# Reading an antibody interface on an IrrE-like domain

The surface this antibody covers is a set of β-strands and their adjoining loops, where aliphatic and aromatic side chains lie among charged ones. It belongs to an IrrE N-terminal-like domain-containing protein from Romboutsia, and the binder is an Fv of 223 residues.

Target sequence: MNAKYEAKKLINKYKTNNPFELMDYLDILYIRYPLKGNLRGYYTKEFGEKVICIDSNLCDEEVNLVAAHELGHAILHEDKNILFISRNTLQSKDKLEKQANKFAAEILLDDSVFSEYYGYSLEEISKCECVSYELVEHKYNNLNK

Starting antibody: VH: QVQLQESGPGLVKPSETLSLTCTVSGFGHDKRNRHWVRQAPGKGLEWLGVISHEGRTYYNTPFTSRLTISVDTSKNQFSLKLSSVTAADTAVYYCARSRHFALDHWGQGTLVTVSS VL: EIVLTQSPDFQSVTPKEKVTITCRASQSIIFFLHWYQQKPDQSPKLLIKHINTLDSGIPSRFSGSGSGTDFTLTINSLEAEDAATYYCQQSLKRPLTFGQGTKLEIK

Predicted structure:
């Protein structure tokens, strides 16, 4: 399943890139709940119902990142048990987490971001958009794929 | 408005199979989990099982060998079959639907008596 | 299996009073706790989902609170029509389980 294709399909269908609005359209339960340790969020599916839990202590920028990442699991990996995002997940080499990160990048960053920031380095774009360098780099490397 | 209605025999002989059907009416309802819950006279609520909107079934442990829940999407119905019944299976049987794990729509219930 | 224990089993109450019903889970159920009302000879009706969210059409005199293992249903100003049996229910783990019920009667 192609992460870019699925992300663009959702955005085109529902006319939004807000991960919480997308969850509402998809009838996905999401909650803010205090999570322990390094855990920033998780996705699970019980009785065919999808649930996304996001750590209530996250700042606004991080909330959107975690929400988009877990939405990626709900779309691309829906039948897996429990999939987590931690403080180290954005650099994970795990295939499922890499797909979820790619999905998150496609949801959160418009294709036009590189023309809007013409002349900026990927690091500068990362800071301006409040998105990890890895997600910006992934978006850049897959711009026309 | 979603409405659920149970139907089936009110009297079943011991050792036979209890068979009930829940008919669902209203719009936009194919994406919901469908449950059976029962209540023995004067007792509390007992969850029997669910068939998910994807068609997968989950049964309460005491019933796993006797219970079958199925769906007829062409008739917008789902069914309960409980085999080898005894007097202990006498109860009001409810069909219900859930959204996000909460049972937000219930049928009126039908009393099924297991007696010779 | 997750056991839900309600308290009290029975309560006789006067209209306009504040009523509190508790539900205790044998292990944490996070936010997967729901409340139902069942009037005599009727099917259960969802009141509150996910601890504290009122279902559509439920009067604002009903409220829910709690977390983890300890949950409370509150009726702030009891009406005569609230005479019923109330059940909590958890949906975290199979099998889904209900509390034993709390019966409210009007004095």
């Amino acid at each position: 399943m192609n992460a870019k294709y699925e992300a663009k399909k959702l955005i085109n269908k529902y006319k939004t890139n807000n991960p919480f609005e997308l969850m509402d359209y998809l009838d996905i339960l999401y909650i803010r709940y205090p999570l322990k340790g390094n855990l920033r969020g998780y996705y699970t599916k019980e009785f065919g119902e999808k649930v996304i839990c996001i750590d209530s202590n996250l700042c606004d920028e991080e909330v959107n990142l975690v929400a988009a990442h877990e939405l990626g699991h709900a779309i691309l990996h829906e039948d897996k048990n429990i999939l987590f995002i931690s403080r180290n997940t954005l650099q994970s080499k795990d295939k499922l987490e890499k797909q979820a990160n790619k999905f998150a990048a496609e949801i959160l960053l418009d294709d036009s971001v590189f023309s809007e920031y013409y002349g900026y380095s990927l690091e500068e774009i990362s800071k301006c958009e409040c998105v990890s360098y890895e997600l910006v780099e992934h978006k850049y490397n897959n711009l026309n794929k | 408005q979603v409405q659920l209605q149970e139907s089936g025999p009110g009297l079943v002989k011991p050792s036979e199979t209890l068979s009930l059907t829940c008919t669902v009416s209203g719009f936009g309802h194919d994406k919901r989990n469908r449950h059976w819950v029962r209540q023995a006279p004067g007792k509390g609520l007992e969850w029997l099982g669910v068939i998910s909107h994807e068609g997968r079934t989950y049964y309460n442990t005491p019933f796993t060998s006797r219970l079958t829940i199925s769906v007829d999407t062409s008739k917008n119905q789902f069914s309960l079959k409980l085999s080898s019944v005894t007097a202990a299976d006498t109860a009001v049987y409810y069909c219900a639907r859930s959204r996000h794990f909460a049972l937000d729509h219930w049928g009126q219930g039908t009393l099924v008596t297991v007696s010779s | 299996e997750i056991v839900l224990t309600q308290s009290p089993d029975f309560q006789s109450v006067t209209p306009k009073e504040k009523v509190t019903i508790t539900c205790r889970a044998s292990q944490s159920i996070i936010f997967f706790l729901h409340w139902y009302q069942q009037k005599p000879d009727q099917s259960p009706k969802l009141l509150i989902k996910h601890i504290n969210t009122l279902d559509s059409g439920i009067p604002s005199r009903f409220s829910g609170s709690g977390s983890g293992t300890d949950f409370t249903l509150t009726i702030n100003s009891l009406e005569a029509e609230d005479a019923a049996t109330y059940y909590c229910q958890q949906s975290l783990k199979r099998p889904l389980t209900f509390g034993q019920g709390t019966k409210l009667e009007i004095k």

Every structure and outcome here is a computed view of the interface, with no laboratory measurement behind it. Antibody residues carry VH or VL and are numbered sequentially along each chain, not by an antibody scheme; all other residues are the target's. Each mutant is made from, and compared with, the best design so far, the incumbent.

## 1. VH S98->L

Suppose someone claims that VH S98->L would impair recognition of the target. True?

Prediction: Not true; recognition would improve.

This CDR-H3 serine only grazes E49, whereas leucine rests against F47. VH F101 gains K50 and VL F32 gains V51, while VH V50 loses F47 and VH H53 loses G48. The added nonpolar packing probably outweighs those losses. This mutant becomes the incumbent.

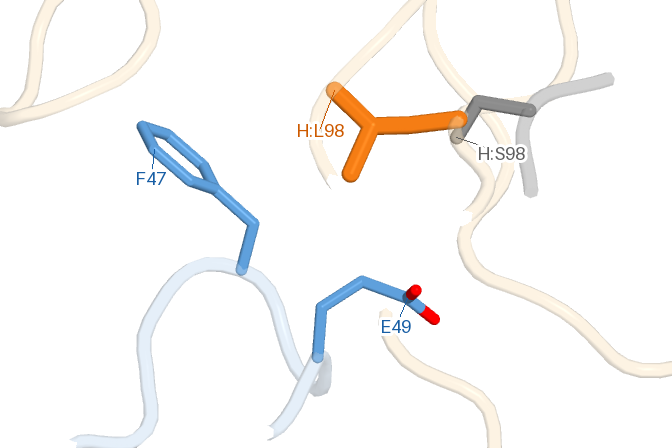
VH S98->L beside F47 and E49, with the old side chain gray, the new one orange and target residues blue. These views use one predicted model apiece and draw its polar contacts as dashes; a bond that most other predictions lack is treated as absent in the text.

## 2. VH H100->L

What verdict would you give VH H100->L for binding the target?

Prediction: Strongly unfavourable; binding goes far down.

The CDR-H3 histidine hydrogen-bonds to D27, lies against L29 and bonds through its backbone to E49. With leucine, the complex cannot be modelled reliably. Leucine's side chain cannot hydrogen-bond, which suggests that nonpolar bulk alone is insufficient here.

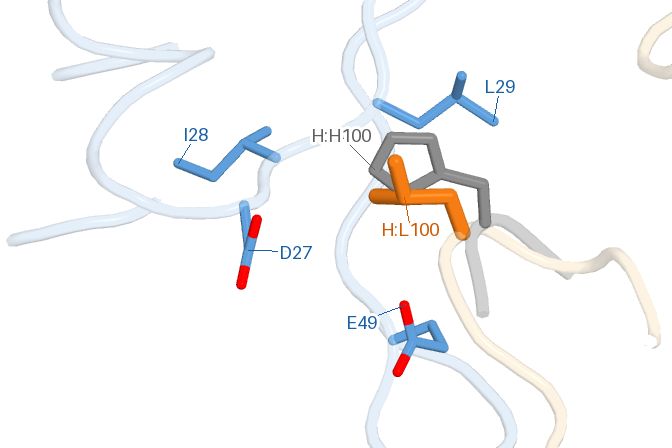
VH H100->L with target D27, I28, L29 and E49.

## 3. VL F31->Y

Frankly, is VL F31->Y bad news for binding?

Prediction: Yes, binding suffers.

In CDR-L1, phenylalanine covers a strand patch of I31, Y33, Y42, V51 and C53. Tyrosine keeps most of this but trades packing against Y42 for a hydrogen bond. VH F101 shifts from K50 to L29, and VL F32 loses V51. Accommodating the hydroxyl may disturb a close fit.

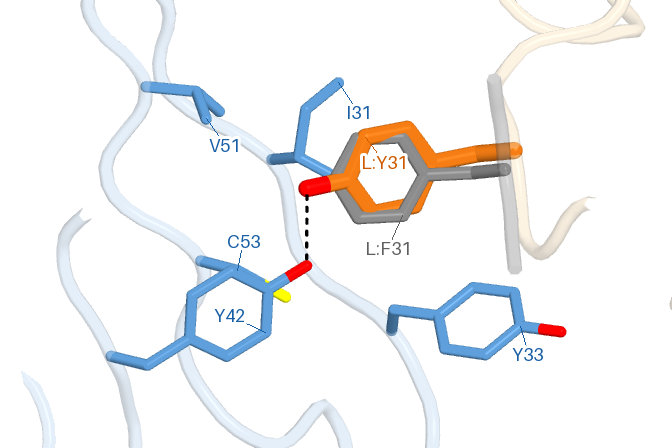
VL F31->Y with target I31, Y33, Y42, V51 and C53.

## 4. VL F31->R

In a word or two, what is the effect of VL F31->R on binding?

Prediction: Sharply negative.

The ring that spans the same patch gives way to a flexible, charged chain, and no dependable bound structure emerges. The likely cost is placing a charge against a largely hydrophobic surface.

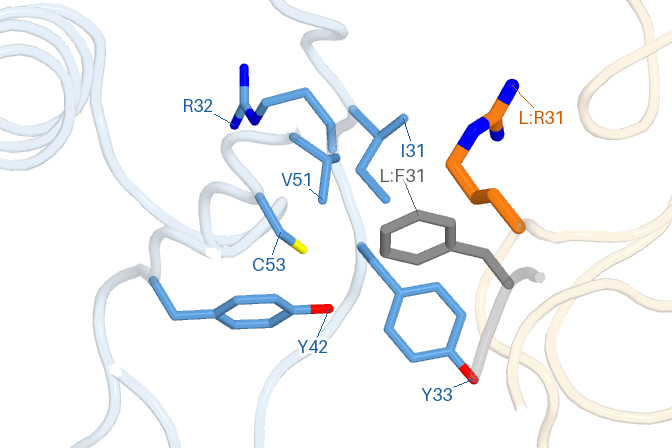
VL F31->R with target I31, R32, Y33, Y42, V51 and C53.

## 5. VH F101->N

Is VH F101->N expected to enhance affinity or reduce it?

Prediction: It is expected to reduce it greatly.

This CDR-H3 ring lies across E46, E49, K50 and V51; remember that charged residues also offer carbon atoms to pack against. The asparagine mutant has no trustworthy placement, presumably because a small amide cannot replace that broad surface.

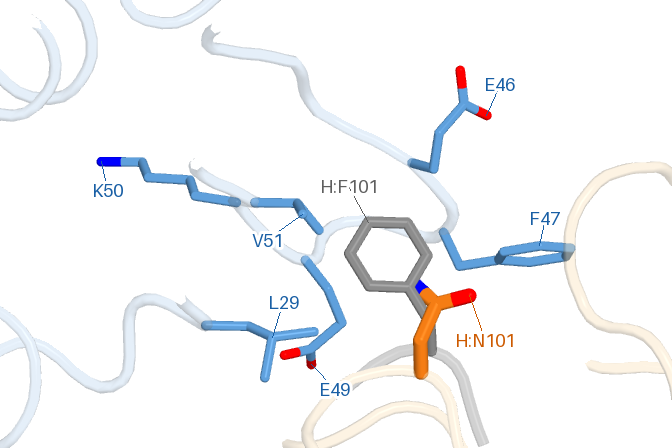
VH F101->N with target L29, E46, F47, E49, K50 and V51.

## 6. VL F31->I

Is binding preserved, improved or reduced following VL F31->I?

Prediction: Reduced.

Isoleucine still meets target I31 and Y33 but no longer reaches Y42, V51 or C53, and VL H50 loses target I31. Hydrophobicity seems only part of the requirement, since the shorter, branched chain covers less of the patch.

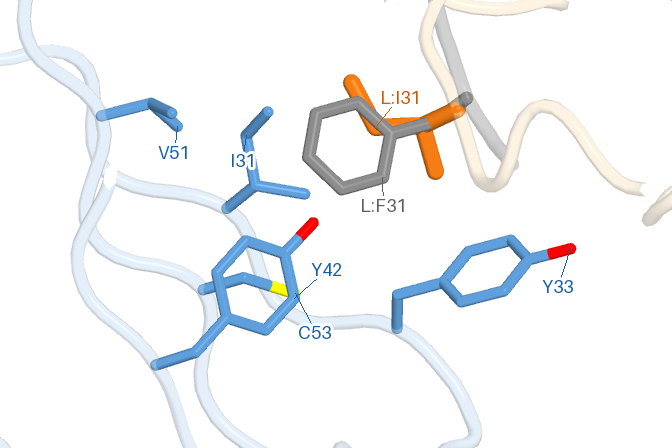
VL F31->I with target I31, Y33, Y42, V51 and C53.

## 7. VL H50->V

True or false: would VL H50->V impair recognition?

Prediction: False; recognition stays about steady.

The CDR-L2 histidine touches L29 and I31, and valine retains only I31. VL S67 picks up Y33 as VL F32 releases V51. These exchanges may cancel, or simply matter little. The incumbent keeps its histidine.

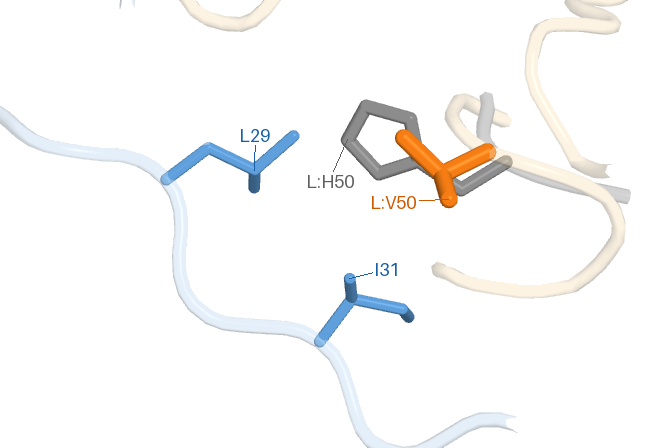
VL H50->V with target L29 and I31.

## 8. VL F31->L

How would you judge VL F31->L for binding the target?

Prediction: Very unfavourable; binding drops steeply.

Leucine replaces the ring on the strand patch, and the antibody can no longer be placed with confidence. Together with the other substitutions here, this points to a preference for a flat, nonpolar ring. The contacts do not explain why leucine fares worse than isoleucine.

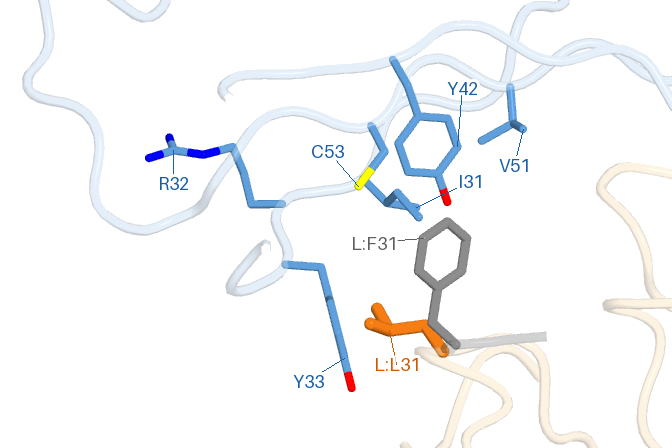
VL F31->L with target I31, R32, Y33, Y42, V51 and C53.

## 9. VH R32->N

Does VH R32->N spell bad news for binding?

Prediction: No, the news is roughly neutral.

The CDR-H1 arginine leans on D27 and forms a salt bridge with it; asparagine makes no lasting contact. However, VH N33 gains hydrogen bonds to E49 and the G48 backbone, and VH H53 also bonds to that backbone, which may compensate. The incumbent stands.

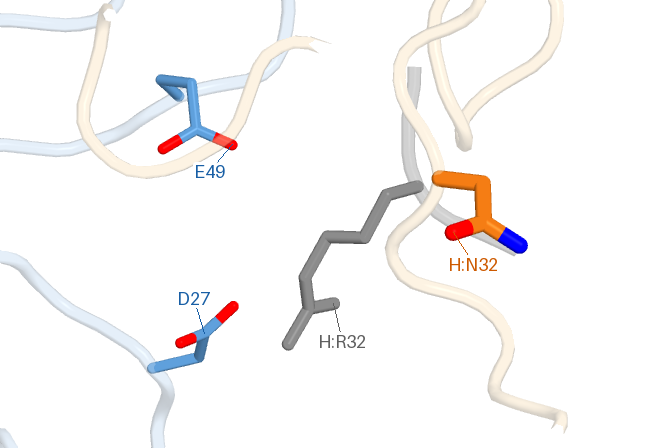
VH R32->N with target D27 and E49.

## 10. VL S91->L

What is the effect of VL S91->L on binding?

Prediction: Positive.

Serine in CDR-L3 scarcely reaches F47, while leucine sits against both E46 and F47. VH H35, VH W47 and VH V50 also close around F47, although VL L96 loses it. Leucine appears to complete a pocket between the two chains. It joins VH L98 in the incumbent.

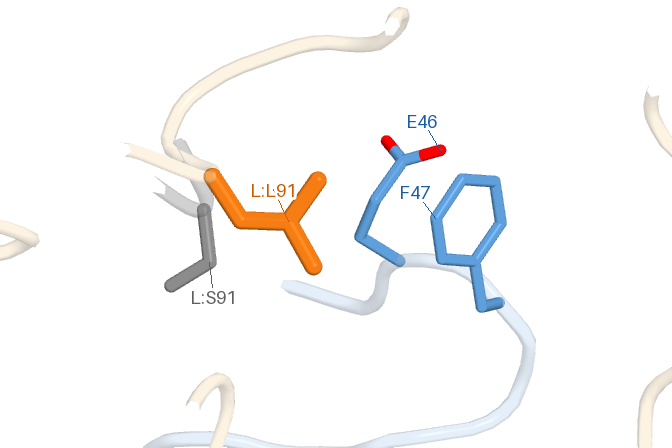
VL S91->L with target E46 and F47.

## 11. VH E54->Q

Would you expect VH E54->Q to be affinity-enhancing or affinity-reducing?

Prediction: Expected to be reducing.

The CDR-H2 glutamate forms a salt bridge with K45 while sitting near the like charge of E78. Glutamine gives up the bridge and hydrogen-bonds to E78. In this incumbent, the attraction is apparently worth more than relief from the repulsion.

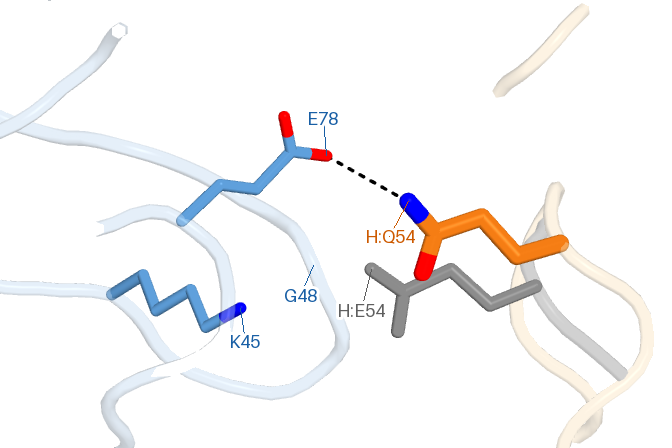
VH E54->Q with target K45, G48 and E78.

## 12. VH H100->N

After VH H100->N, is binding preserved, improved or reduced?

Prediction: Reduced.

Asparagine keeps the L29 contact and the backbone bond to E49, but loses histidine's hydrogen bonds to the side chain and backbone of D27. Neither leucine nor this shorter polar residue suffices, so the position probably needs both hydrogen-bonding ability and reach.

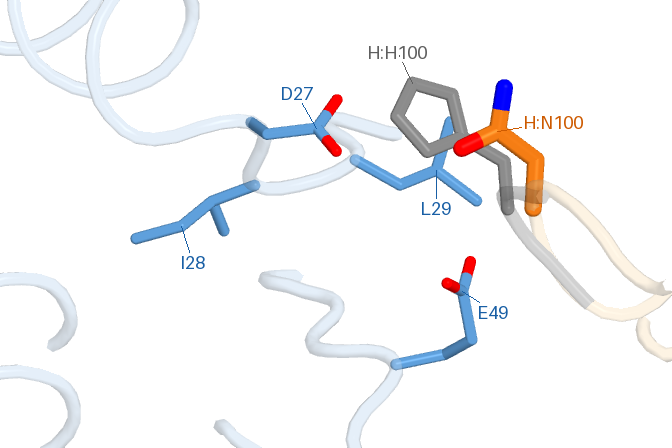
VH H100->N with target D27, I28, L29 and E49.

## 13. VH L98->K

Consider the statement that VH L98->K would impair recognition. True?

Prediction: True, recognition would be severely impaired.

In the incumbent, leucine lies against E49, so a positive charge might look attractive. Yet lysine yields no reliable bound arrangement. One plausible reading is that this spot beside F47 is too enclosed for a charge, even with an acid nearby.

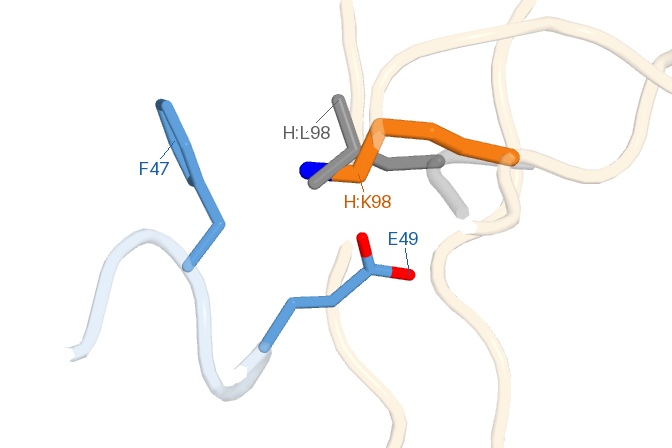
VH L98->K with target F47 and E49.

## 14. VH S52->T

What is your verdict on VH S52->T?

Prediction: Neutral; binding is essentially flat.

Threonine's extra methyl turns a glancing CDR-H2 contact with F47 into packing. Meanwhile VH N33 loses both its packing against F47 and its hydrogen bond to that residue's backbone. The trade looks even, and serine stays.

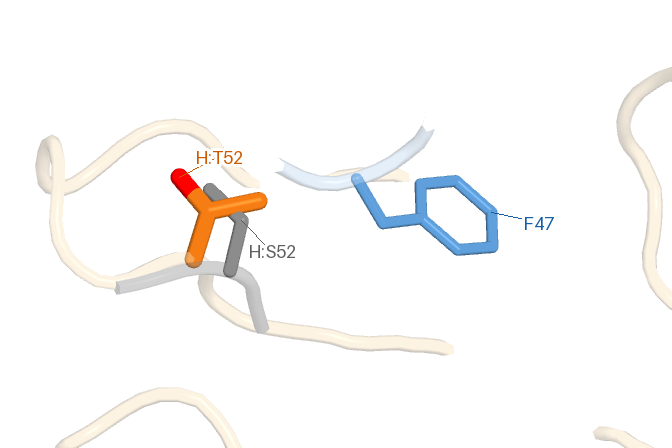
VH S52->T with target F47.

## 15. VH E54->W

Plainly put, is VH E54->W bad news for binding?

Prediction: Yes, binding suffers badly.

Tryptophan abandons the K45 salt bridge and settles against G48. Glutamine also loses that bridge at a smaller cost, so the bulky ring may add a penalty of its own.

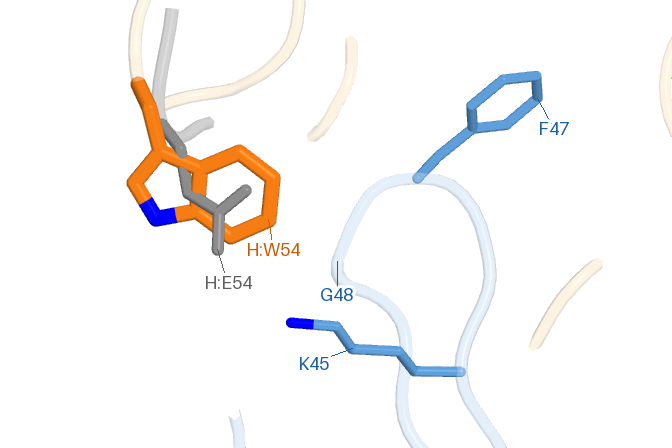
VH E54->W with target K45, F47 and G48.

## 16. VL I30->E

Which verdict describes the effect of VL I30->E on binding?

Prediction: Positive.

The CDR-L1 isoleucine touches Y33 and bonds to it through the backbone. Glutamate loses that bond but lies along both Y33 and Y42, hydrogen-bonding to the latter. Its carbon stem and carboxylate plausibly suit tyrosine's ring and hydroxyl.

Elsewhere, VH H100 gains packing against D27, VH N33 loses packing against F47, and VH E54 leaves both K45 and E78, so its salt bridge seems dispensable in this setting. The mutation is kept.

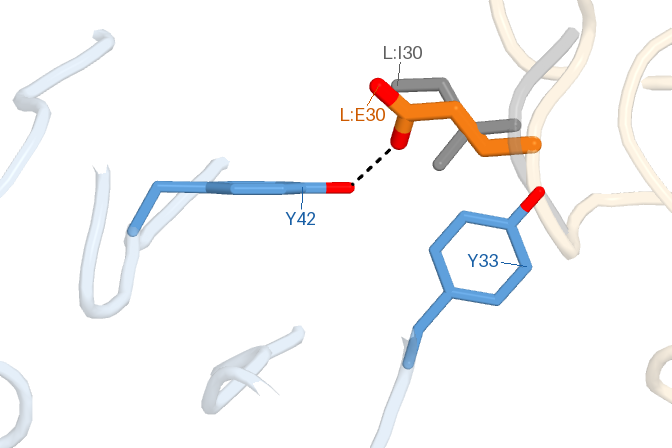
VL I30->E with target Y33 and Y42.

## What does this target want from a binder?

The best design of the series combines VH S98->L, VL S91->L and VL I30->E. It is predicted to bind far better than the start, with a confidently modelled interface.

Final antibody: VH: QVQLQESGPGLVKPSETLSLTCTVSGFGHDKRNRHWVRQAPGKGLEWLGVISHEGRTYYNTPFTSRLTISVDTSKNQFSLKLSSVTAADTAVYYCARLRHFALDHWGQGTLVTVSS VL: EIVLTQSPDFQSVTPKEKVTITCRASQSIEFFLHWYQQKPDQSPKLLIKHINTLDSGIPSRFSGSGSGTDFTLTINSLEAEDAATYYCQQLLKRPLTFGQGTKLEIK

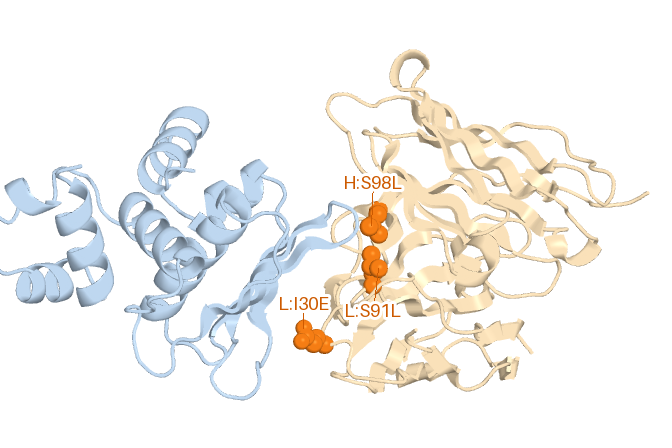
The whole final complex, with the target pale blue, the binder pale orange and side chains that differ from the start as orange spheres.

The predictions favor a nonpolar enclosure for target F47, with leucines at VH 98 and VL 91. They favor phenylalanine at VL 31 across the hydrophobic strand patch, and at VH 101 across L29, E46 and E49 through V51.

At the polar sites, they favor histidine at VH 100 to reach D27, and glutamate at VL 30 to meet Y42. Glutamate is also preferred to the alternatives tried at VH 54, though its salt bridge is absent from the final model. VH 32, VH 52 and VL 50 each tolerate the one substitution tried.

What should you avoid? The predictions argue against positive charge at VL 31 or VH 98, tryptophan at VH 54, and giving up the rings at VH 100, VH 101 or VL 31, where even tyrosine falls short.